# Exploring a nanobody's interface with a DUF1127 protein

The target is a DUF1127 domain-containing protein from unclassified Shimia.

Target sequence: MAYAANSAPVAAPKASGFSAFIANLAERLRQYRVYRETYNELSALSDRELNDLGLSRSMIRRLAIEASQDA

Starting nanobody, numbered sequentially: QVQLQESGGGLVQAGGSLRLSCAASGNLSSVLFMGWYRQAPGKEREFVASITPLGFTNYADSVKGRFTISRDNAKNTVYLQMNSLKPEDTAVYYCAVVQLNFGSPRGLTRYWGQGTQVTVSS

Backbone model:
């Protein structure tokens, strides 16, 4: 016996597109926050503390970018 | 919170090679990098090599060209391939994980393994 197909998913294109836009914006803001906080934490370390970690100040930006993308 | 287990150390003749492994377990979110440090008798622990989750590597000048760090993200394991070993490389080698967790007063935390002895004889 054929069952009548559900007429359609109820998610409206506008609502779905707007929700995806908001989620993408929220993700970009989260990544930026991770970048800023990582950069600030590493930048606040003394030269000795960085050296103990095997880092130089020139690496801080790269690490902050990677943290924002990996987080 | 993070447990590290090193392996692969031993006695080797100068010019020889060893491969160290470090398996990480526990809460591995927010890892900034993993790496290797070493401590020779009577000296402070010093940086050897590190690798980020995306594969960026960094080496101490004394080991560049001889040591290679690599990782297997599926196993949460890093490796240190040590070639052209010299007696000066004799040390206890420690694996480390550095995490940066936000929300506490100081978010930077470094975890250490128990260490594995590497001895290079002449």
């Amino acid at each position: 016996m054929a069952y009548a197909a559900n007429s359609a998913p109820v998610a409206a294109p506008k609502a779905s597109g707007f929700s995806a836009f908001i989620a993408n914006l929220a993700e970009r803001l989260r990544q930026y926050r991770v970048y800023r906080e990582t950069y600030n934490e590493l930048s606040a370390l003394s030269d000795r503390e960085l050296n103990d970690l095997g880092l130089s100040r020139s690496m801080i930006r790269r690490l902050a970018i990677e943290a924002s993308q990996d987080a | 919170q993070v447990q590290l287990q090193e392996s692969g150390g031993g006695l080797v003749q100068a010019g020889g090679s060893l491969r160290l492994s470090c398996a990480a377990s526990g809460n591995l979110s927010s890892v900034l990098f993993m790496g290797w440090y070493r401590q020779a008798p009577g000296k402070e622990r010093e940086f050897v090599a590190s690798i980020t989750p995306l594969g960026f590597t960094n080496y101490a000048d004394s080991v560049k060209g001889r040591f290679t760090i690599s990782r297997d993200n599926a196993k949460n394991t890093v490796y240190l391939q040590m070639n052209s070993l010299k007696p000066e490389d004799t040390a206890v080698y420690y694996c480390a994980v550095v995490q940066l967790n936000f929300g506490s007063p100081r978010g930077l935390t470094r975890y250490w393994g128990q260490g594995t002895q590497v001895t290079v004889s002449s």

Every structure and binding effect described here comes from computation rather than measurement.

## 1. V31->L/L54->V

In the nanobody, V31 of CDR1 grazes target D70, while L54 of CDR2 rests against target E66. Changing both is predicted to be harmful, so the starting design remains the running best.

V54 still meets target E66, but L31 finds no lasting partner. The longer leucine or the beta-branched valine may fit its loop poorly, though the contacts do not settle this.

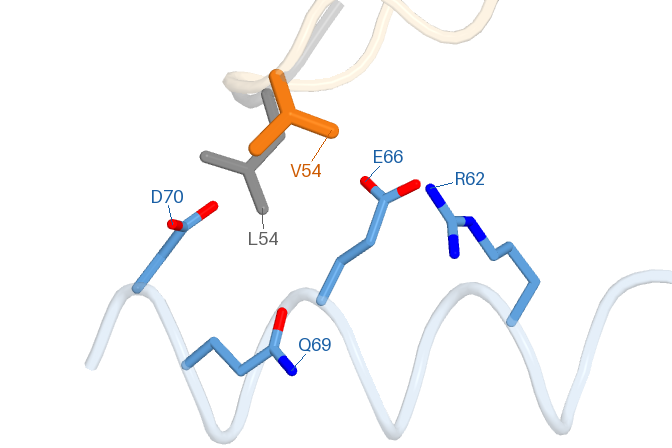
L54->V near target R62, E66, Q69 and D70, with the old side chain gray, the new one orange and target residues blue. Here and below, any dashes link polar atoms that lie close in one sampled model; some don't hold up in repeat predictions, and the text doesn't count them.

## 2. L54->G/F102->Y

Binder L54 lies against target E66, and F102 in CDR3 covers target V34, E37 and T38. The modelled interaction stays about the same, and neither change is kept.

G54 hydrogen-bonds to target E66 through its backbone, and Y102 bonds to target T38, while binder P53 loses target D70. These gains and losses may cancel.

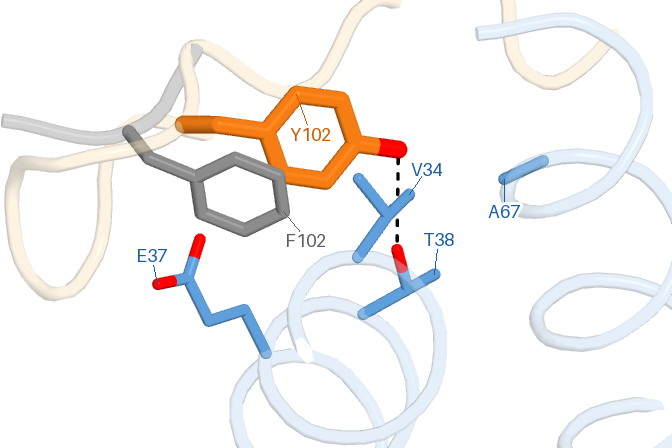
F102->Y beside target V34, E37 and T38.

## 3. L100->M/F102->Y

Both CDR3 residues face one target helix, with L100 touching its T38 and E41, and F102 its V34, E37 and T38. The modelled interaction gets stronger, making this variant the running best.

M100 keeps leucine's partners and adds target E37. Y102 hydrogen-bonds to target T38, and the backbone of binder G103 to target E37, while binder L32 shifts from target L42 to T38. Flexible methionine and a hydroxyl-bearing ring plausibly suit this partly polar surface, although neither is tested alone.

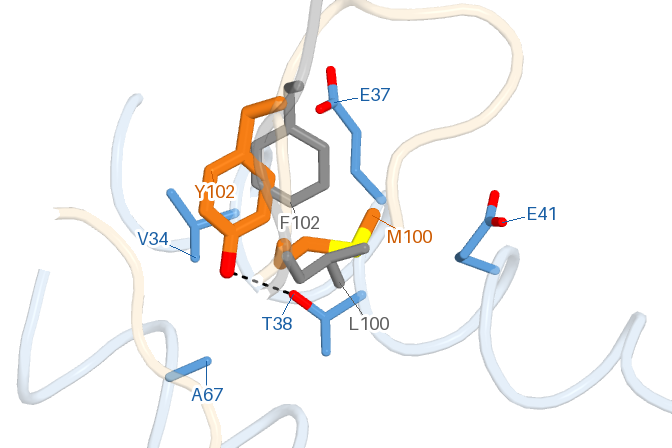
L100->M/F102->Y with target V34, E37, T38 and E41.

## 4. Y102->E

Binder Y102 lies over target V34 and E37 and bonds to target T38. Glutamate here is predicted to be harmful, so tyrosine stays.

E102 makes no stable contact. A likely reason is that its negative charge is unwelcome beside target E37.

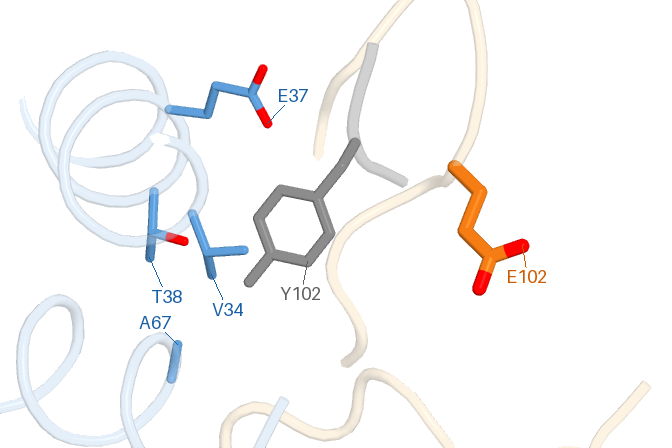
Y102->E near target V34, E37 and T38.

## 5. L54->G/R106->P

Binder L54 contacts target E66, whereas R106 in CDR3 has no regular partner. The pair is predicted to be harmless but offers no gain, leaving the running best unchanged.

P106 settles against target E41, G54 only brushes target E66, and binder G103 loses its backbone bond. The new packing may simply offset those losses.

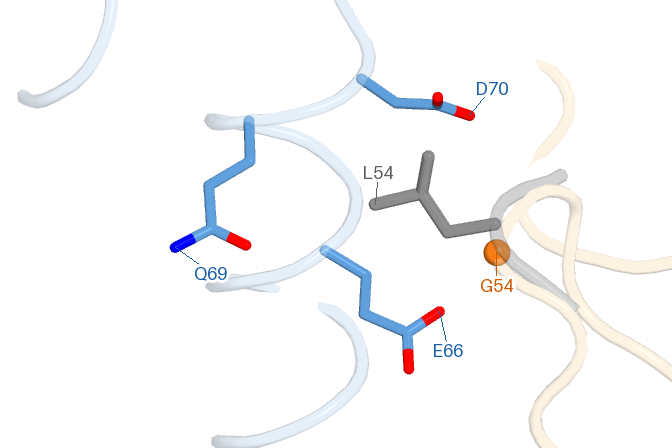
L54->G beside target E66, Q69 and D70.

## 6. P53->I/N58->G

In CDR2, P53 touches target D70, while N58 bonds to the backbone of target G54 and leans on target M59. With these changes the modelled interaction gets weaker, and both are dropped.

I53 still reaches target D70, but G58 loses both of asparagine's contacts. Removing that hydrogen bond is a plausible cost, as is giving up proline's restraint on the loop.

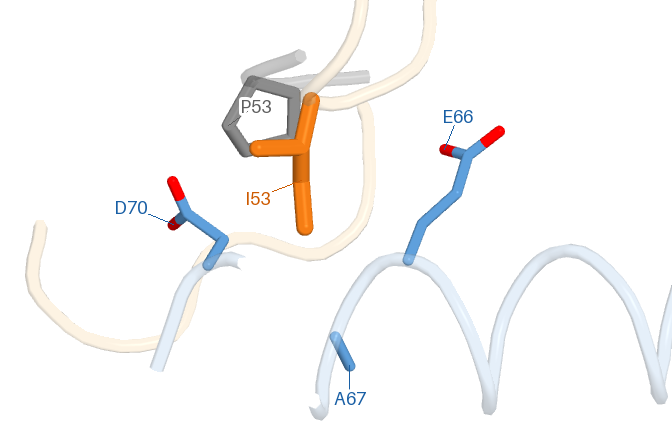
P53->I with target E66, A67 and D70.

## 7. F33->Y/N58->E

F33 in CDR1 sits against target L53 and L55, and binder N58 engages target G54 and M59. This variant is predicted to be very harmful and is set aside.

Y33 bonds to the backbone of target L53, and E58 forms a salt bridge with target R62, but the bond to target G54 disappears. Binder P53 and L108 also lose contacts. The new polar interactions may not repay the cost of shedding water and disturbing the fit around this hydrophobic patch.

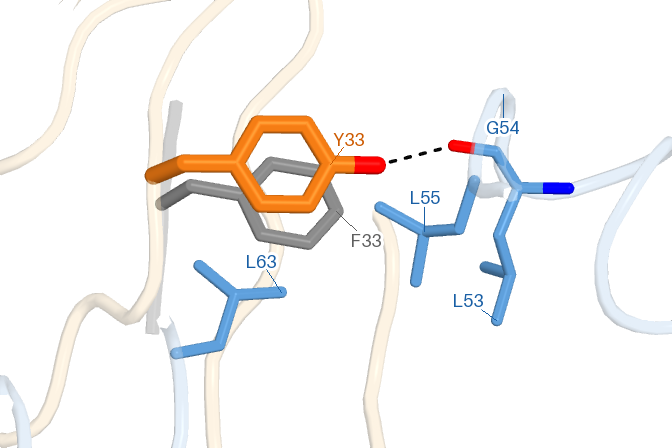
F33->Y among target L53, G54, L55 and L63.

## 8. T52->E/G107->L

T52 in CDR2 hydrogen-bonds to target E66, and G107 in CDR3 skims target E41. Predicted binding hardly moves, so the running best stands.

E52 gains a salt bridge with target R62 but sits close to the negative target E66, so attraction and repulsion may balance. L107 engages target E41 no more than glycine does.

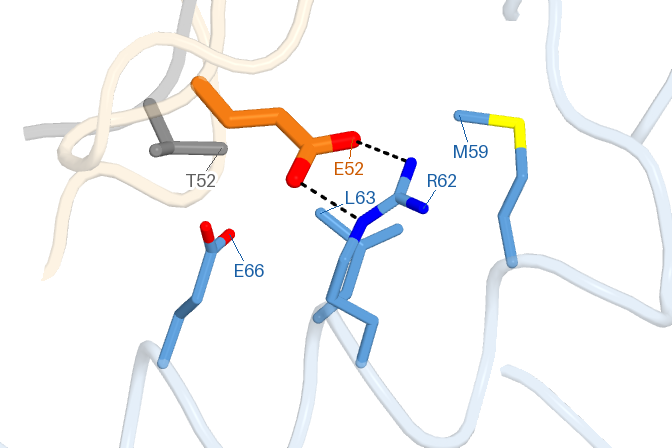
T52->E with target M59, R62, L63 and E66.

## 9. P53->A/L54->M

Binder P53 and L54 rest on target D70 and E66, respectively. Replacing them weakens the modelled interaction, and both original residues stay.

M54 preserves the contact with target E66, while A53 scarcely reaches target D70. Losing proline's packing or rigidity could be responsible, though methionine may contribute.

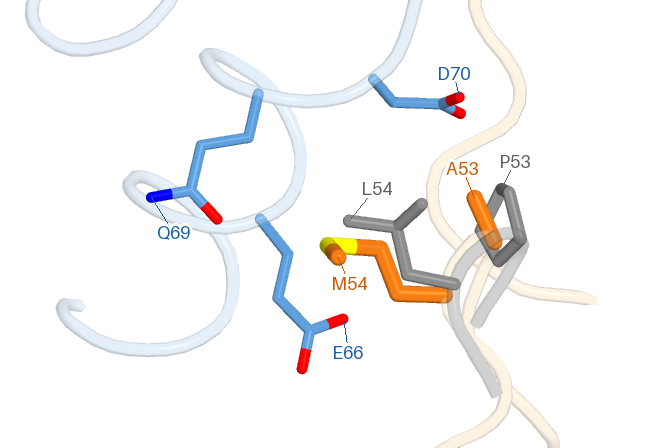
P53->A/L54->M near target E66, Q69 and D70.

## 10. L32->K/P53->L

L32 in CDR1 touches target T38, and binder P53 meets target D70. The combination is predicted to be very harmful and is discarded.

The complex cannot be modelled reliably, so no contacts explain the result. Burying lysine's charge and reshaping CDR2 are both possible causes.

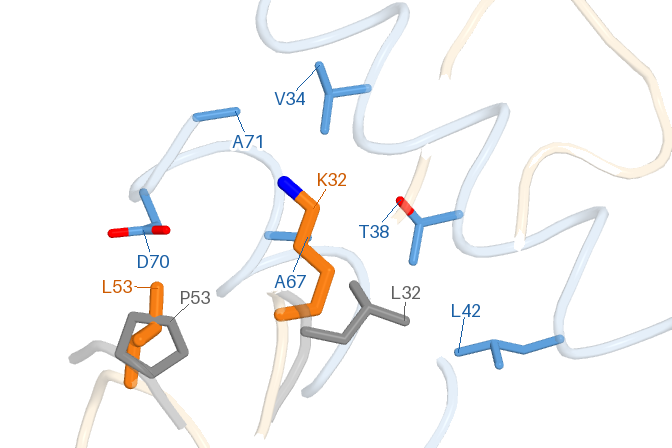
L32->K/P53->L with target V34, T38, L42 and D70.

## 11. L32->G/F56->L/Y102->W

Binder L32 contacts target T38, F56 in CDR2 lies against target R62, and binder Y102 spans target V34, E37 and T38. The modelled interaction gets much weaker, and none of the changes carries forward.

Again the nanobody's placement is uncertain. Lost packing at positions 32 and 56, or crowding by tryptophan, might matter, but their effects cannot be separated.

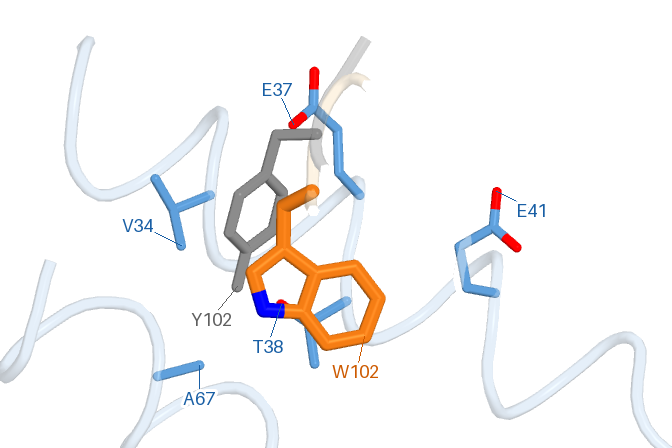
Y102->W near target V34, E37, T38 and E41.

## 12. G107->Q

Binder G107 makes only glancing contact with target E41. Glutamine is predicted to be harmless, without enough benefit to be kept.

Q107 rests against target E41, while binder M100 loses target E37. One contact seems to be traded for another.

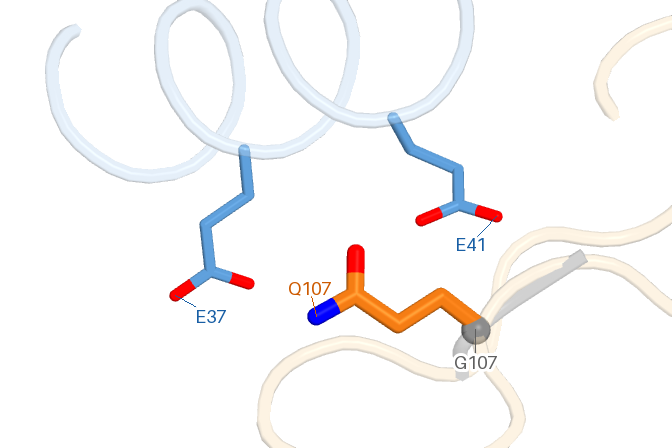
G107->Q beside target E37 and E41.

## 13. F33->E/F56->Q

Binder F33 covers target L53 and L55, and binder F56 contacts target R62. Replacing both rings leaves the modelled interaction far weaker, so the running best holds.

Q56 still meets target R62, but E33 hardly reaches the leucines, and framework Y37 loses its hold on target L53. A charge facing this hydrophobic patch is a likely problem, although the second change may add to it.

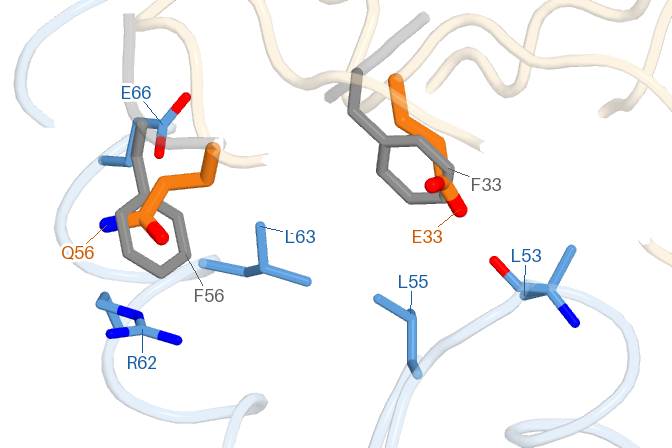
F33->E/F56->Q with target L53, L55, R62 and E66.

## 14. F56->R/G103->W/R106->P

In the binder, F56 leans on target R62, G103 bonds through its backbone to target E37, and R106 has no consistent contact. Together the changes are predicted to be helpful, and all three enter the running best.

R56 keeps contact with target R62 despite their like charges and adds a salt bridge to target E66. P106 meets target E37, and W103 grazes target R33 instead of bonding to E37. Binder Y102 gains a backbone bond to target R33, while binder R110 loses its bond to target D52. The salt bridge and a reshaped CDR3 may both contribute.

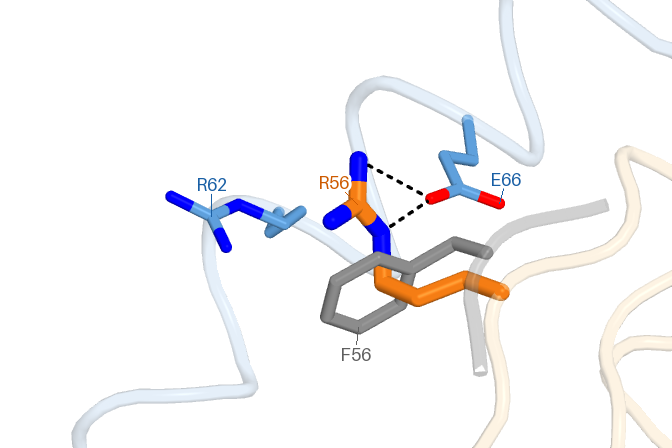
F56->R beside target R62 and E66.

## 15. Y102->K/W103->Y

Binder Y102 engages target R33, V34, E37 and T38, while W103 just brushes target R33. The modelled interaction is essentially unchanged, and the variant is not adopted.

Neither new residue holds a contact, so the contacts do not explain this tolerance. Lysine's positive charge may compensate near the acidic target helix, which would fit the predicted harm from glutamate at the same position.

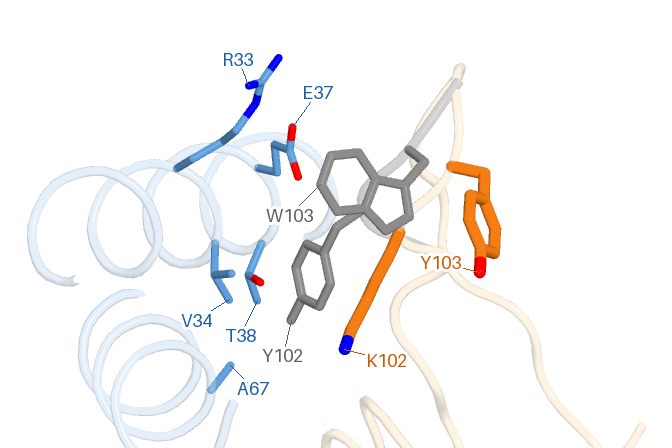
Y102->K/W103->Y near target R33, V34, E37 and T38.

## 16. T109->Q

T109 in CDR3 has no persistent contact with the target. The change is predicted to be helpful and joins the running best.

Q109 has no lasting partner either, so direct contacts give no explanation. An indirect effect on loop shape is possible.

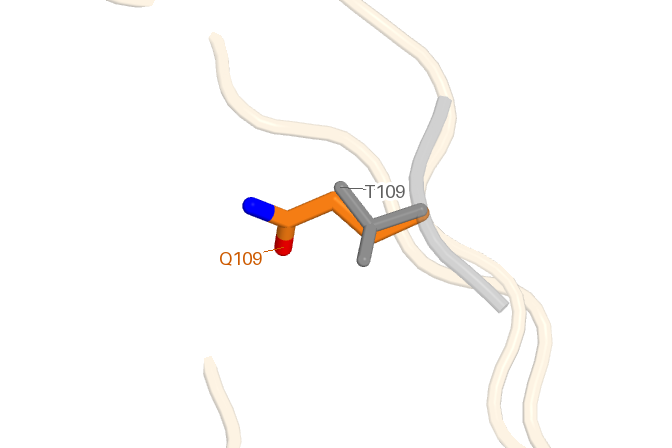
T109->Q, with no target residue close enough to draw.

## What the predictions favor

The best design overall carries F56->R/L100->M/F102->Y/G103->W/R106->P/T109->Q. Its interface is confidently modelled, and its predicted interaction is far stronger than the starting design's.

Final sequence: QVQLQESGGGLVQAGGSLRLSCAASGNLSSVLFMGWYRQAPGKEREFVASITPLGRTNYADSVKGRFTISRDNAKNTVYLQMNSLKPEDTAVYYCAVVQMNYWSPPGLQRYWGQGTQVTVSS

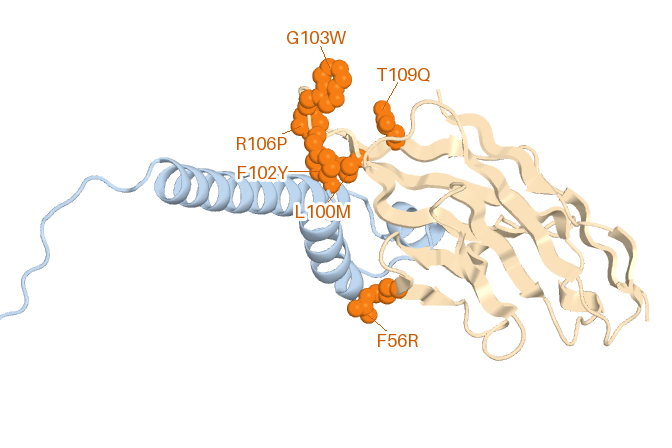
The final complex, with the target pale blue, the binder pale orange and side chains that differ from the start as orange spheres.

Around target L53, G54 and L55, the predictions favor aromatic packing with hydrogen bonds to the target backbone. Binder F33, Y37, F47 and N58 provide these, although Y37 and F47 are never varied.

Along the target helix bearing R62, E66 and D70, they favor keeping binder P53, with T52 donating a hydrogen bond and R56 supplying a positive charge. Binder position 54 tolerates glycine in the combinations tried.

Against target V34 to L42, the favored set is hydrophobic L32, flexible M100, hydroxyl-bearing Y102 and compact P106, though lysine at 102 is tolerated alongside Y103. Binder Q109 is favored without a clear structural reason.

The predictions argue against glutamate at binder position 102. With less certainty, because those changes come in combinations, they also argue against added polarity at 33 and against replacing L32, P53 or N58. An extra hydrogen bond or salt bridge does not by itself ensure stronger predicted binding, so weigh it against the contacts it displaces.